Substitutions in a minibinder against TsaE

The target is tRNA threonylcarbamoyladenosine biosynthesis protein TsaE from Alphaproteobacteria.

Target sequence: MQVIINSLEELDKFAANIAQKLEAGMAVCLRGDLGAGKTTLSRSLIRHITKNHNLEITSPTFNLVHLYNAPRFKIWHFDLYRLKKAEEVYELGIEDAFNELAIIEWPEIIENILPSNKIDILIEIGENENSRKITMIN

Starting binder, 67 residues: NYSENLSPRARRAYRAFLFAQRQFRQIQRQAREEPTPDNLELAEFAYRFEQRKYGQFMAALEEDARQ

A model of the two together, with the target as the first chain:
Amino acid sequence: MQVIINSLEELDKFAANIAQKLEAGMAVCLRGDLGAGKTTLSRSLIRHITKNHNLEITSPTFNLVHLYNAPRFKIWHFDLYRLKKAEEVYELGIEDAFNELAIIEWPEIIENILPSNKIDILIEIGENENSRKITMIN
Amino acid sequence: NYSENLSPRARRAYRAFLFAQRQFRQIQRQAREEPTPDNLELAEFAYRFEQRKYGQFMAALEEDARQ
């Protein structure tokens, strides 16, 4: 499924719709080039899942993972851009994260261990800098 | 350099424990500054996660000692 997103408000509505479908044991895999909007989508998702729009959400680029509380599970937000070796992800608690909700930016280095119950989201810059083409694969 | 004397399995368990400890310390600090129900629940989760990783590290040490 593909959708065209033309504003941050439309992106936030898209995130809200996804957030309603998420359960423990699922992974949300965010793909796309640097600057495509993965972290912006991650923030929107986390705010909707936690039902807390005032939540401070910093990128886990350097810490690799940040944790959040939500009503039905914990959220494990990974950014694997700086991960050097795939096996290091086990030191970050990835197996425990798969029992909760994992939101994973740059999942390609761990492709072989991703759970089958995942949502793949590819974000690409659309026809102009203010638009995004989002492709979802279940 | 303590980790250099560990077996590969024990070293991985040790690094996982250190990661969990760092997560707990950060989350506990947040809960002390802003003790909301959400922050307190996350701190309890992070404590249990740290304790599980510590137990896994101790088990790896025990196994190495039998070798």

All structures and outcomes here are computed, and none has been confirmed by experiment.

Round 1. In the binder's first helix, A16 rests against target E91; in its second, E41 touches target N69 and forms a salt bridge with target K74. What do A16Y and E41H do?

Prediction: The variant comes out far behind the starting design, with no reliable placement on the target. Tyrosine may crowd the alanine's space, and histidine lacks the negative charge that suits target K74.

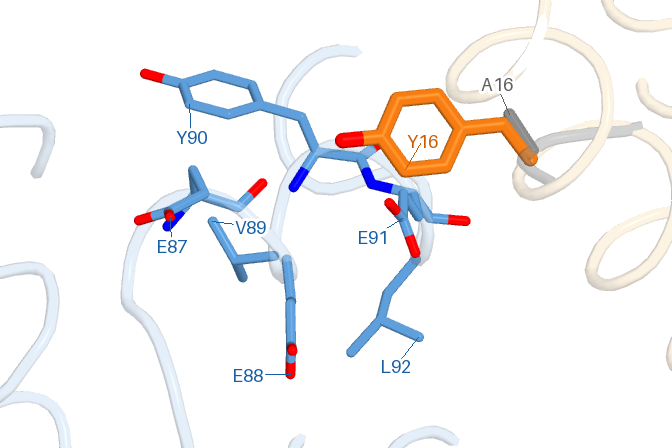
A16Y overlaid on the earlier pose near target Y90, E91 and L92, with the old side chain gray, the new one orange and target residues blue. In every panel, a dashed line is a polar contact in that particular model; only those that persist from model to model count as bonds in the text.

Round 2. Binder Q23, in the first helix, only grazes target V65 and L67, while binder F49, in the second, contacts target W76 and D96. How do Q23M and F49V fare?

Prediction: This pair comes out ahead and becomes the best design so far. Binder M23 packs against target L67 and W76, V49 keeps the contact with target W76, and F45 now reaches target L67 and E100. Flexible, nonpolar methionine plausibly suits this hydrophobic patch better than glutamine, though valine may contribute too.

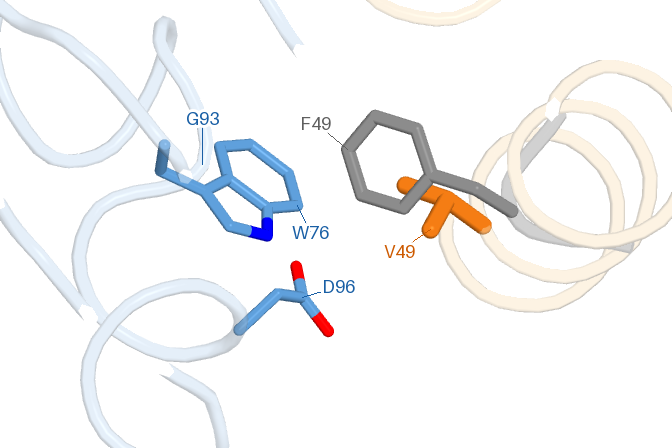
F49V beside target W76 and D96.

Round 3. With M23 and V49 carried forward, binder E41 hydrogen-bonds to target N69 as well as pairing with target K74, and binder A16 still meets target E91. What follows from A16L and E41N?

Prediction: They land far behind the best design so far, and the model cannot settle on a complex. As in round 1, added bulk at 16 or lost charge at 41 could be responsible.

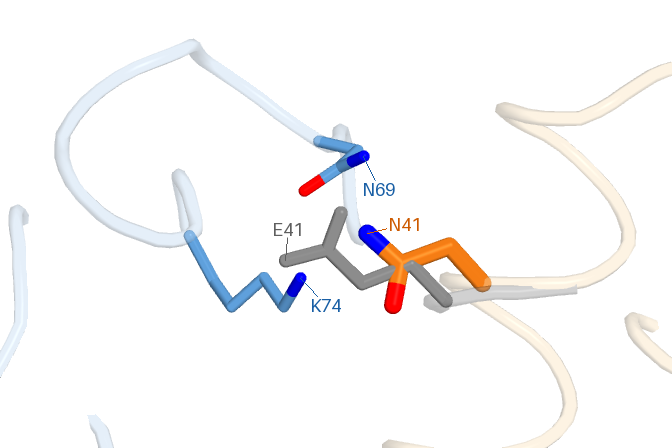
E41N with target N69 and K74.

Round 4. Neither R11 in the binder's first helix nor Q56 in its second holds a lasting contact with the target. Do R11E and Q56K matter?

Prediction: The result is about level, and the substitutions are not kept. Both new residues stay off the target, which probably explains why the charge changes are tolerated.

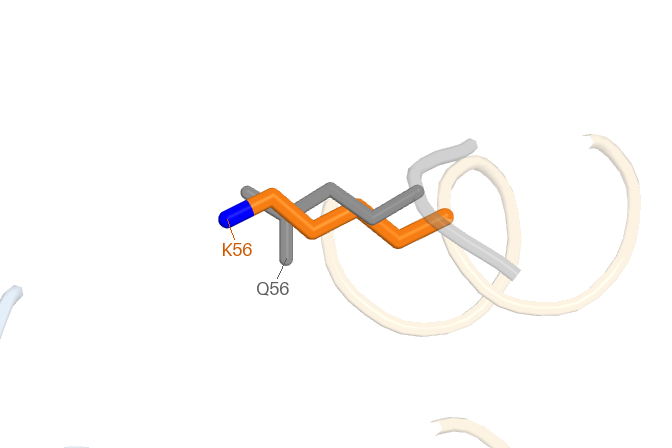
Q56K, with no target residue near enough to draw.

Round 5. On the binder's second helix, D38 hydrogen-bonds to target N69, and L42 nestles against target L67, Y68, N69 and K74. What happens with D38Y and L42Y?

Prediction: The design drops far behind and has no dependable pose. Aromatic rings may fit poorly where shorter side chains lay close to the target strand.

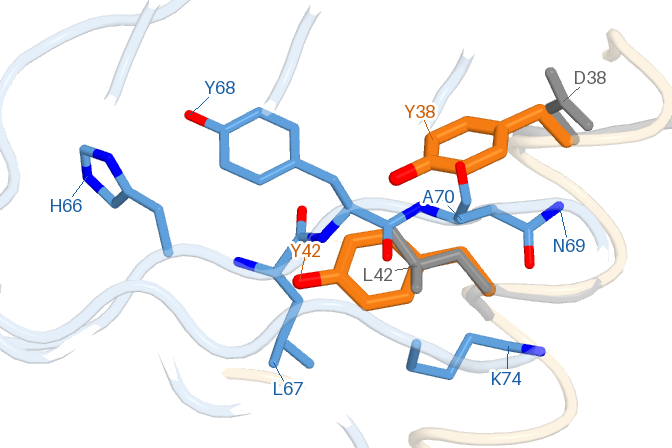
L42Y and D38Y overlaid on the earlier pose near target L67, Y68, N69 and K74.

Round 6. Binder F45, in the second helix, lies against target L67, K74, W76 and E100, and binder E41 engages target N69 and K74. Where do E41N and F45I leave the design?

Prediction: Far behind, without a convincing complex. Asparagine cannot form the salt bridge, and isoleucine probably covers less surface than a flat ring, but their effects cannot be separated.

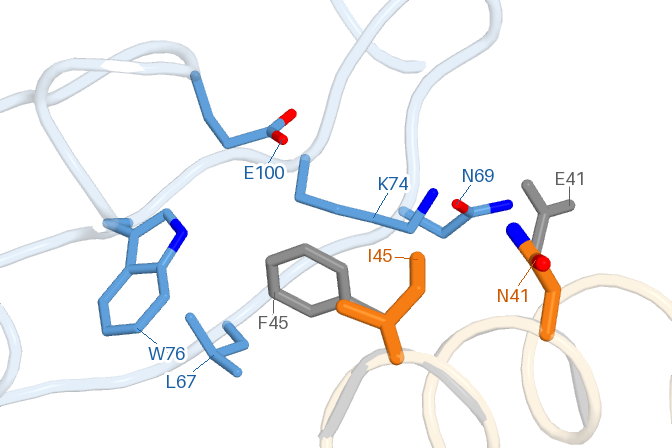
F45I and E41N overlaid on the earlier pose near target N69, K74 and W76.

Round 7. From the binder's first helix, F19 contacts target V65 and L92, and M23 contacts target L67 and W76. What is the effect of F19A and M23V?

Prediction: The pair comes out far behind, its placement uncertain. Both side chains shrink, likely leaving the target's hydrophobic patch poorly covered.

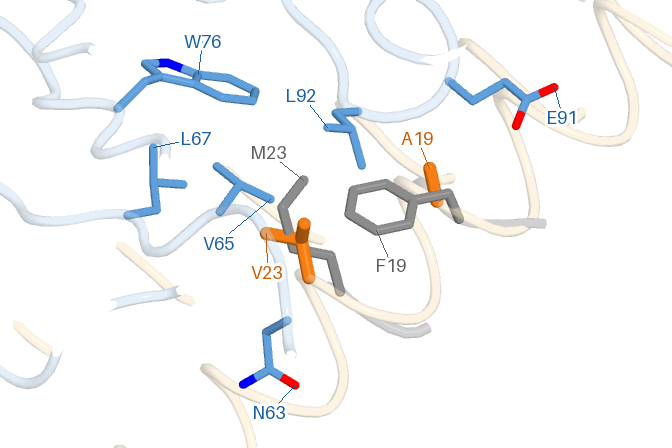
F19A and M23V with target V65, L67, W76 and L92.

Round 8. Binder L42 sits against target L67, Y68, N69 and K74, and binder V49 against target W76. How does the design respond to L42W and V49I?

Prediction: It falls far behind, and no trustworthy pose emerges. Tryptophan at 42 is the likelier problem, since position 49 earlier held a bulky phenylalanine, but neither substitution is tested alone.

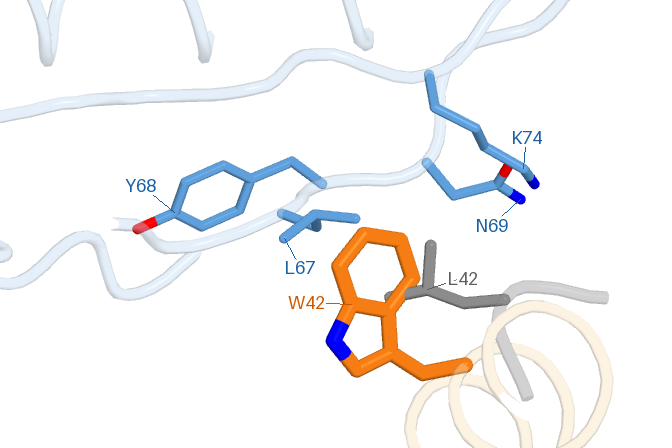
L42W beside target L67, Y68, N69 and K74.

Round 9. Binder D38 bonds to target N69, next to where binder L42 meets target L67 through N69 and K74. What about D38K and L42Q?

Prediction: These come out far behind, leaving the binding arrangement unresolved. Glutamine makes a nonpolar contact polar, and lysine reverses the charge at 38; either could disrupt this end of the interface.

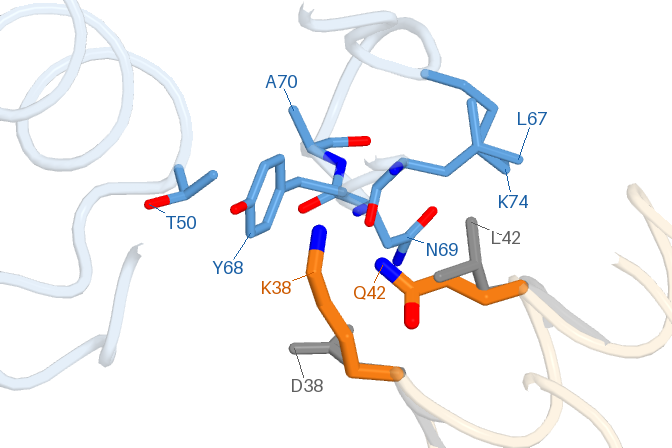
L42Q and D38K overlaid on the earlier pose near target L67, N69 and K74.

Round 10. Binder F19 covers target V65 and L92, and binder R52, in the second helix, makes a salt bridge with target D96. What do F19Y and R52Y bring?

Prediction: The variant finishes far behind, with no secure position on the target. A hydroxyl may be unwelcome among nonpolar neighbors at 19, and tyrosine at 52 gives up the charge pairing.

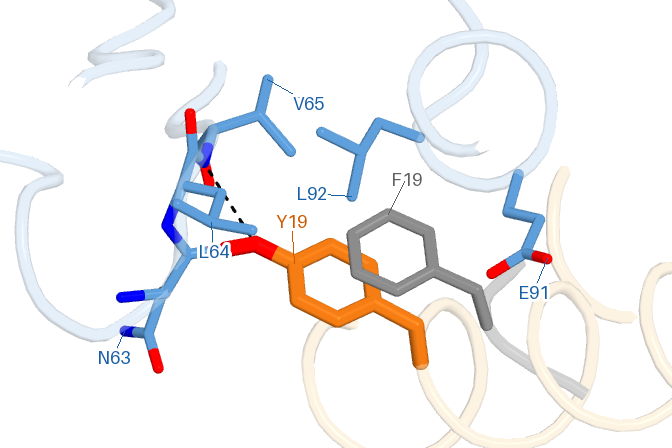
F19Y near target V65, E91 and L92.

Round 11. Binder D38 hydrogen-bonds to target N69, and binder F45 spans target L67, K74, W76 and E100. How do D38L and F45W compare?

Prediction: They come out far behind. Binder L38 makes a backbone hydrogen bond with target N69 and touches target N69, A70 and P71, while binder W45 misses target E100. Binder M23 loses target W76, and binder E41 loses its packing on target N69 and its salt bridge. The new side chains may displace their neighbors, costing more than they add.

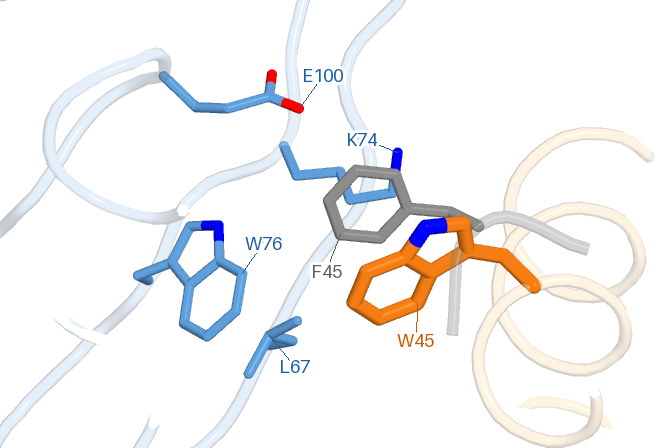
F45W among target L67, K74, W76 and E100.

Round 12. A helical turn apart, binder A16 meets target E91 and binder F19 meets target V65 and L92. What results from A16Y and F19I?

Prediction: This version ends up far behind and cannot be placed with confidence. Tyrosine may be too large at 16, or isoleucine too short to replace the ring at 19.

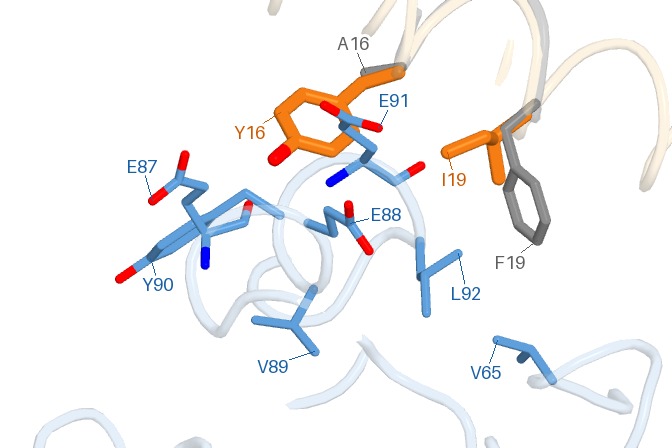
F19I and A16Y overlaid on the earlier pose near target V65, E91 and L92.

Round 13. Binder A16 offers its methyl group to target E91, and binder D38 bonds to target N69. What changes with A16G and D38N?

Prediction: The design comes out behind, though less severely than in round 12. Binder G16 hardly reaches target E91. Binder N38 keeps the hydrogen bond and packs against target N69, but binder E41 stops packing there. Glycine removes contact surface and tends to destabilize helices, which may explain part of the decline.

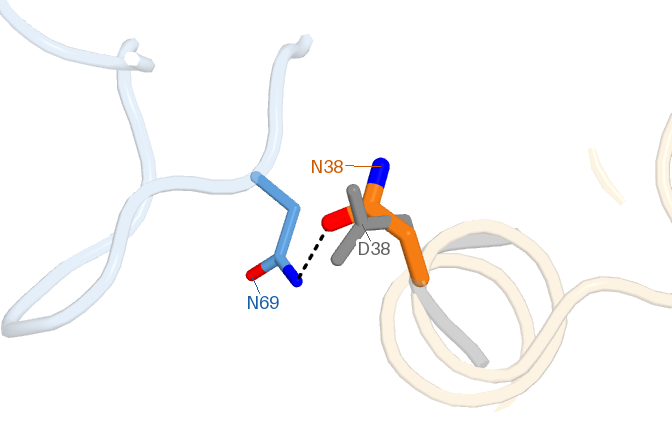
D38N next to target N69.

Round 14. Binder Y14, in the first helix, has no consistent target contact, whereas binder F45 touches target L67, K74, W76 and E100. What do Y14E and F45Y do?

Prediction: The variant comes out ahead and is now the best design so far. Binder Y45 keeps the ring's contacts and adds a hydrogen bond to target W76, although binder L42 loses touch with target K74. The new bond is the likeliest cause, but E14, still off the target, could help indirectly.

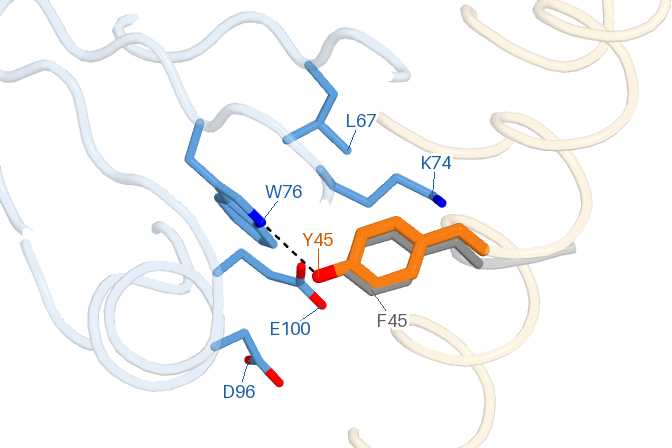
F45Y with target L67, K74, W76 and E100.

Round 15. The design now also carries E14 and Y45. On its second helix, R52 and K53 both form salt bridges with target D96. How do R52S and K53E fare?

Prediction: They put the design far behind. Binder S52 makes no lasting contact, and binder E53 brings a negative charge close to target D96. Attraction has probably given way to repulsion.

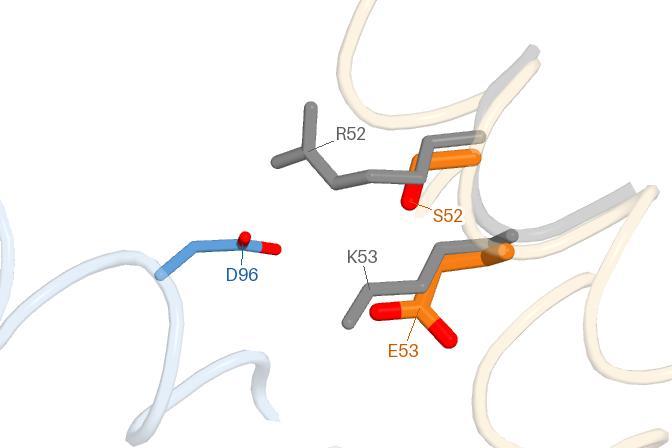
K53E and R52S near target D96.

Round 16. Binder N1, in the opening loop, and binder R11, in the first helix, make no regular contact with the target. Do N1Q and R11K shift anything?

Prediction: The variant is roughly even with the best design so far and is not adopted. Both substitutions are conservative and remain outside the interface, so little change makes sense.

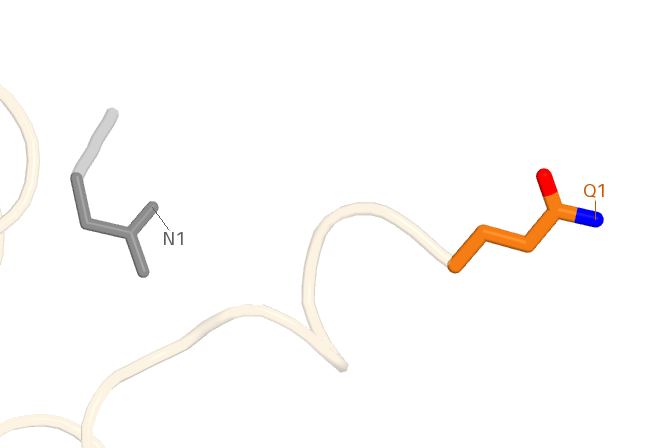
N1Q, with the old binder overlaid on the new pose and no target residue close enough to show.

Round 17. Binder A16 lies against target E91, and binder F19 against target V65 and L92. What comes of A16K and F19T?

Prediction: The pair comes out far behind. Binder K16 touches target Y90 and E91 without a salt bridge. Binder T19 contacts target E91 and L92 and hydrogen-bonds to the former's backbone, but misses target V65. Binder R22 gains target N63, while binder E41 loses its hydrogen bond to target N69 and binder V49 loses target W76. The new contacts apparently cannot make up for the lost nonpolar packing.

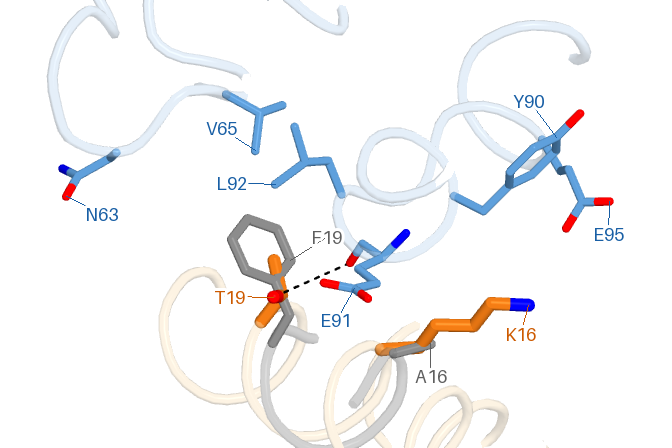
F19T and A16K near target V65, Y90, E91 and L92.

The best design overall is that of round 14, carrying Y14E, Q23M, F45Y and F49V. It comes out far ahead of the start in the prediction, with a confidently modelled interface.

Final sequence: NYSENLSPRARRAERAFLFAQRMFRQIQRQAREEPTPDNLELAEYAYRVEQRKYGQFMAALEEDARQ

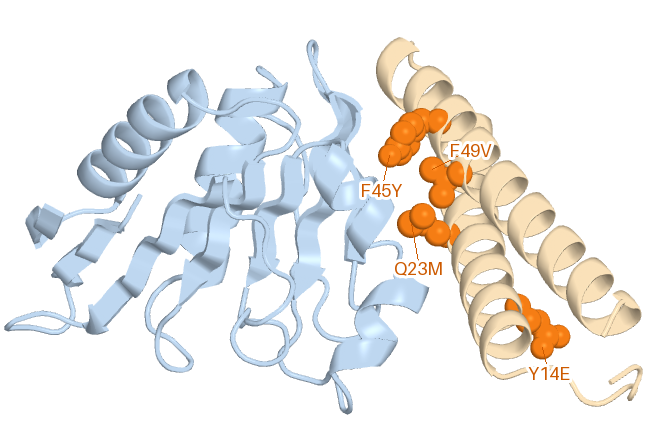
The final complex, with the target pale blue, the binder pale orange and side chains that differ from the start as orange spheres.

For this target, the predictions favor a nonpolar center: binder F19 against target V65 and L92, M23 against target L67 and W76, I27 and L42 against target L67, and V49 against target W76. At binder position 45 they favor tyrosine, whose ring packs while its hydroxyl can hydrogen-bond to target W76.

Around that center, they favor complementary polar groups: binder R15 for target E91, D38 for target N69, E41 for target N69 and K74, and R52 and K53 for target D96. Alanine appears to suit binder position 16, while positions 1, 11 and 56 seem tolerant.

Because substitutions came in pairs, individual preferences remain inferences. With that caution, the predictions argue against bulky residues or glycine at 16, replacing the phenylalanine at 19, aromatic or polar replacements at 42, isoleucine or tryptophan at 45, removing the acids at 38 and 41, and placing negative charge beside target D96.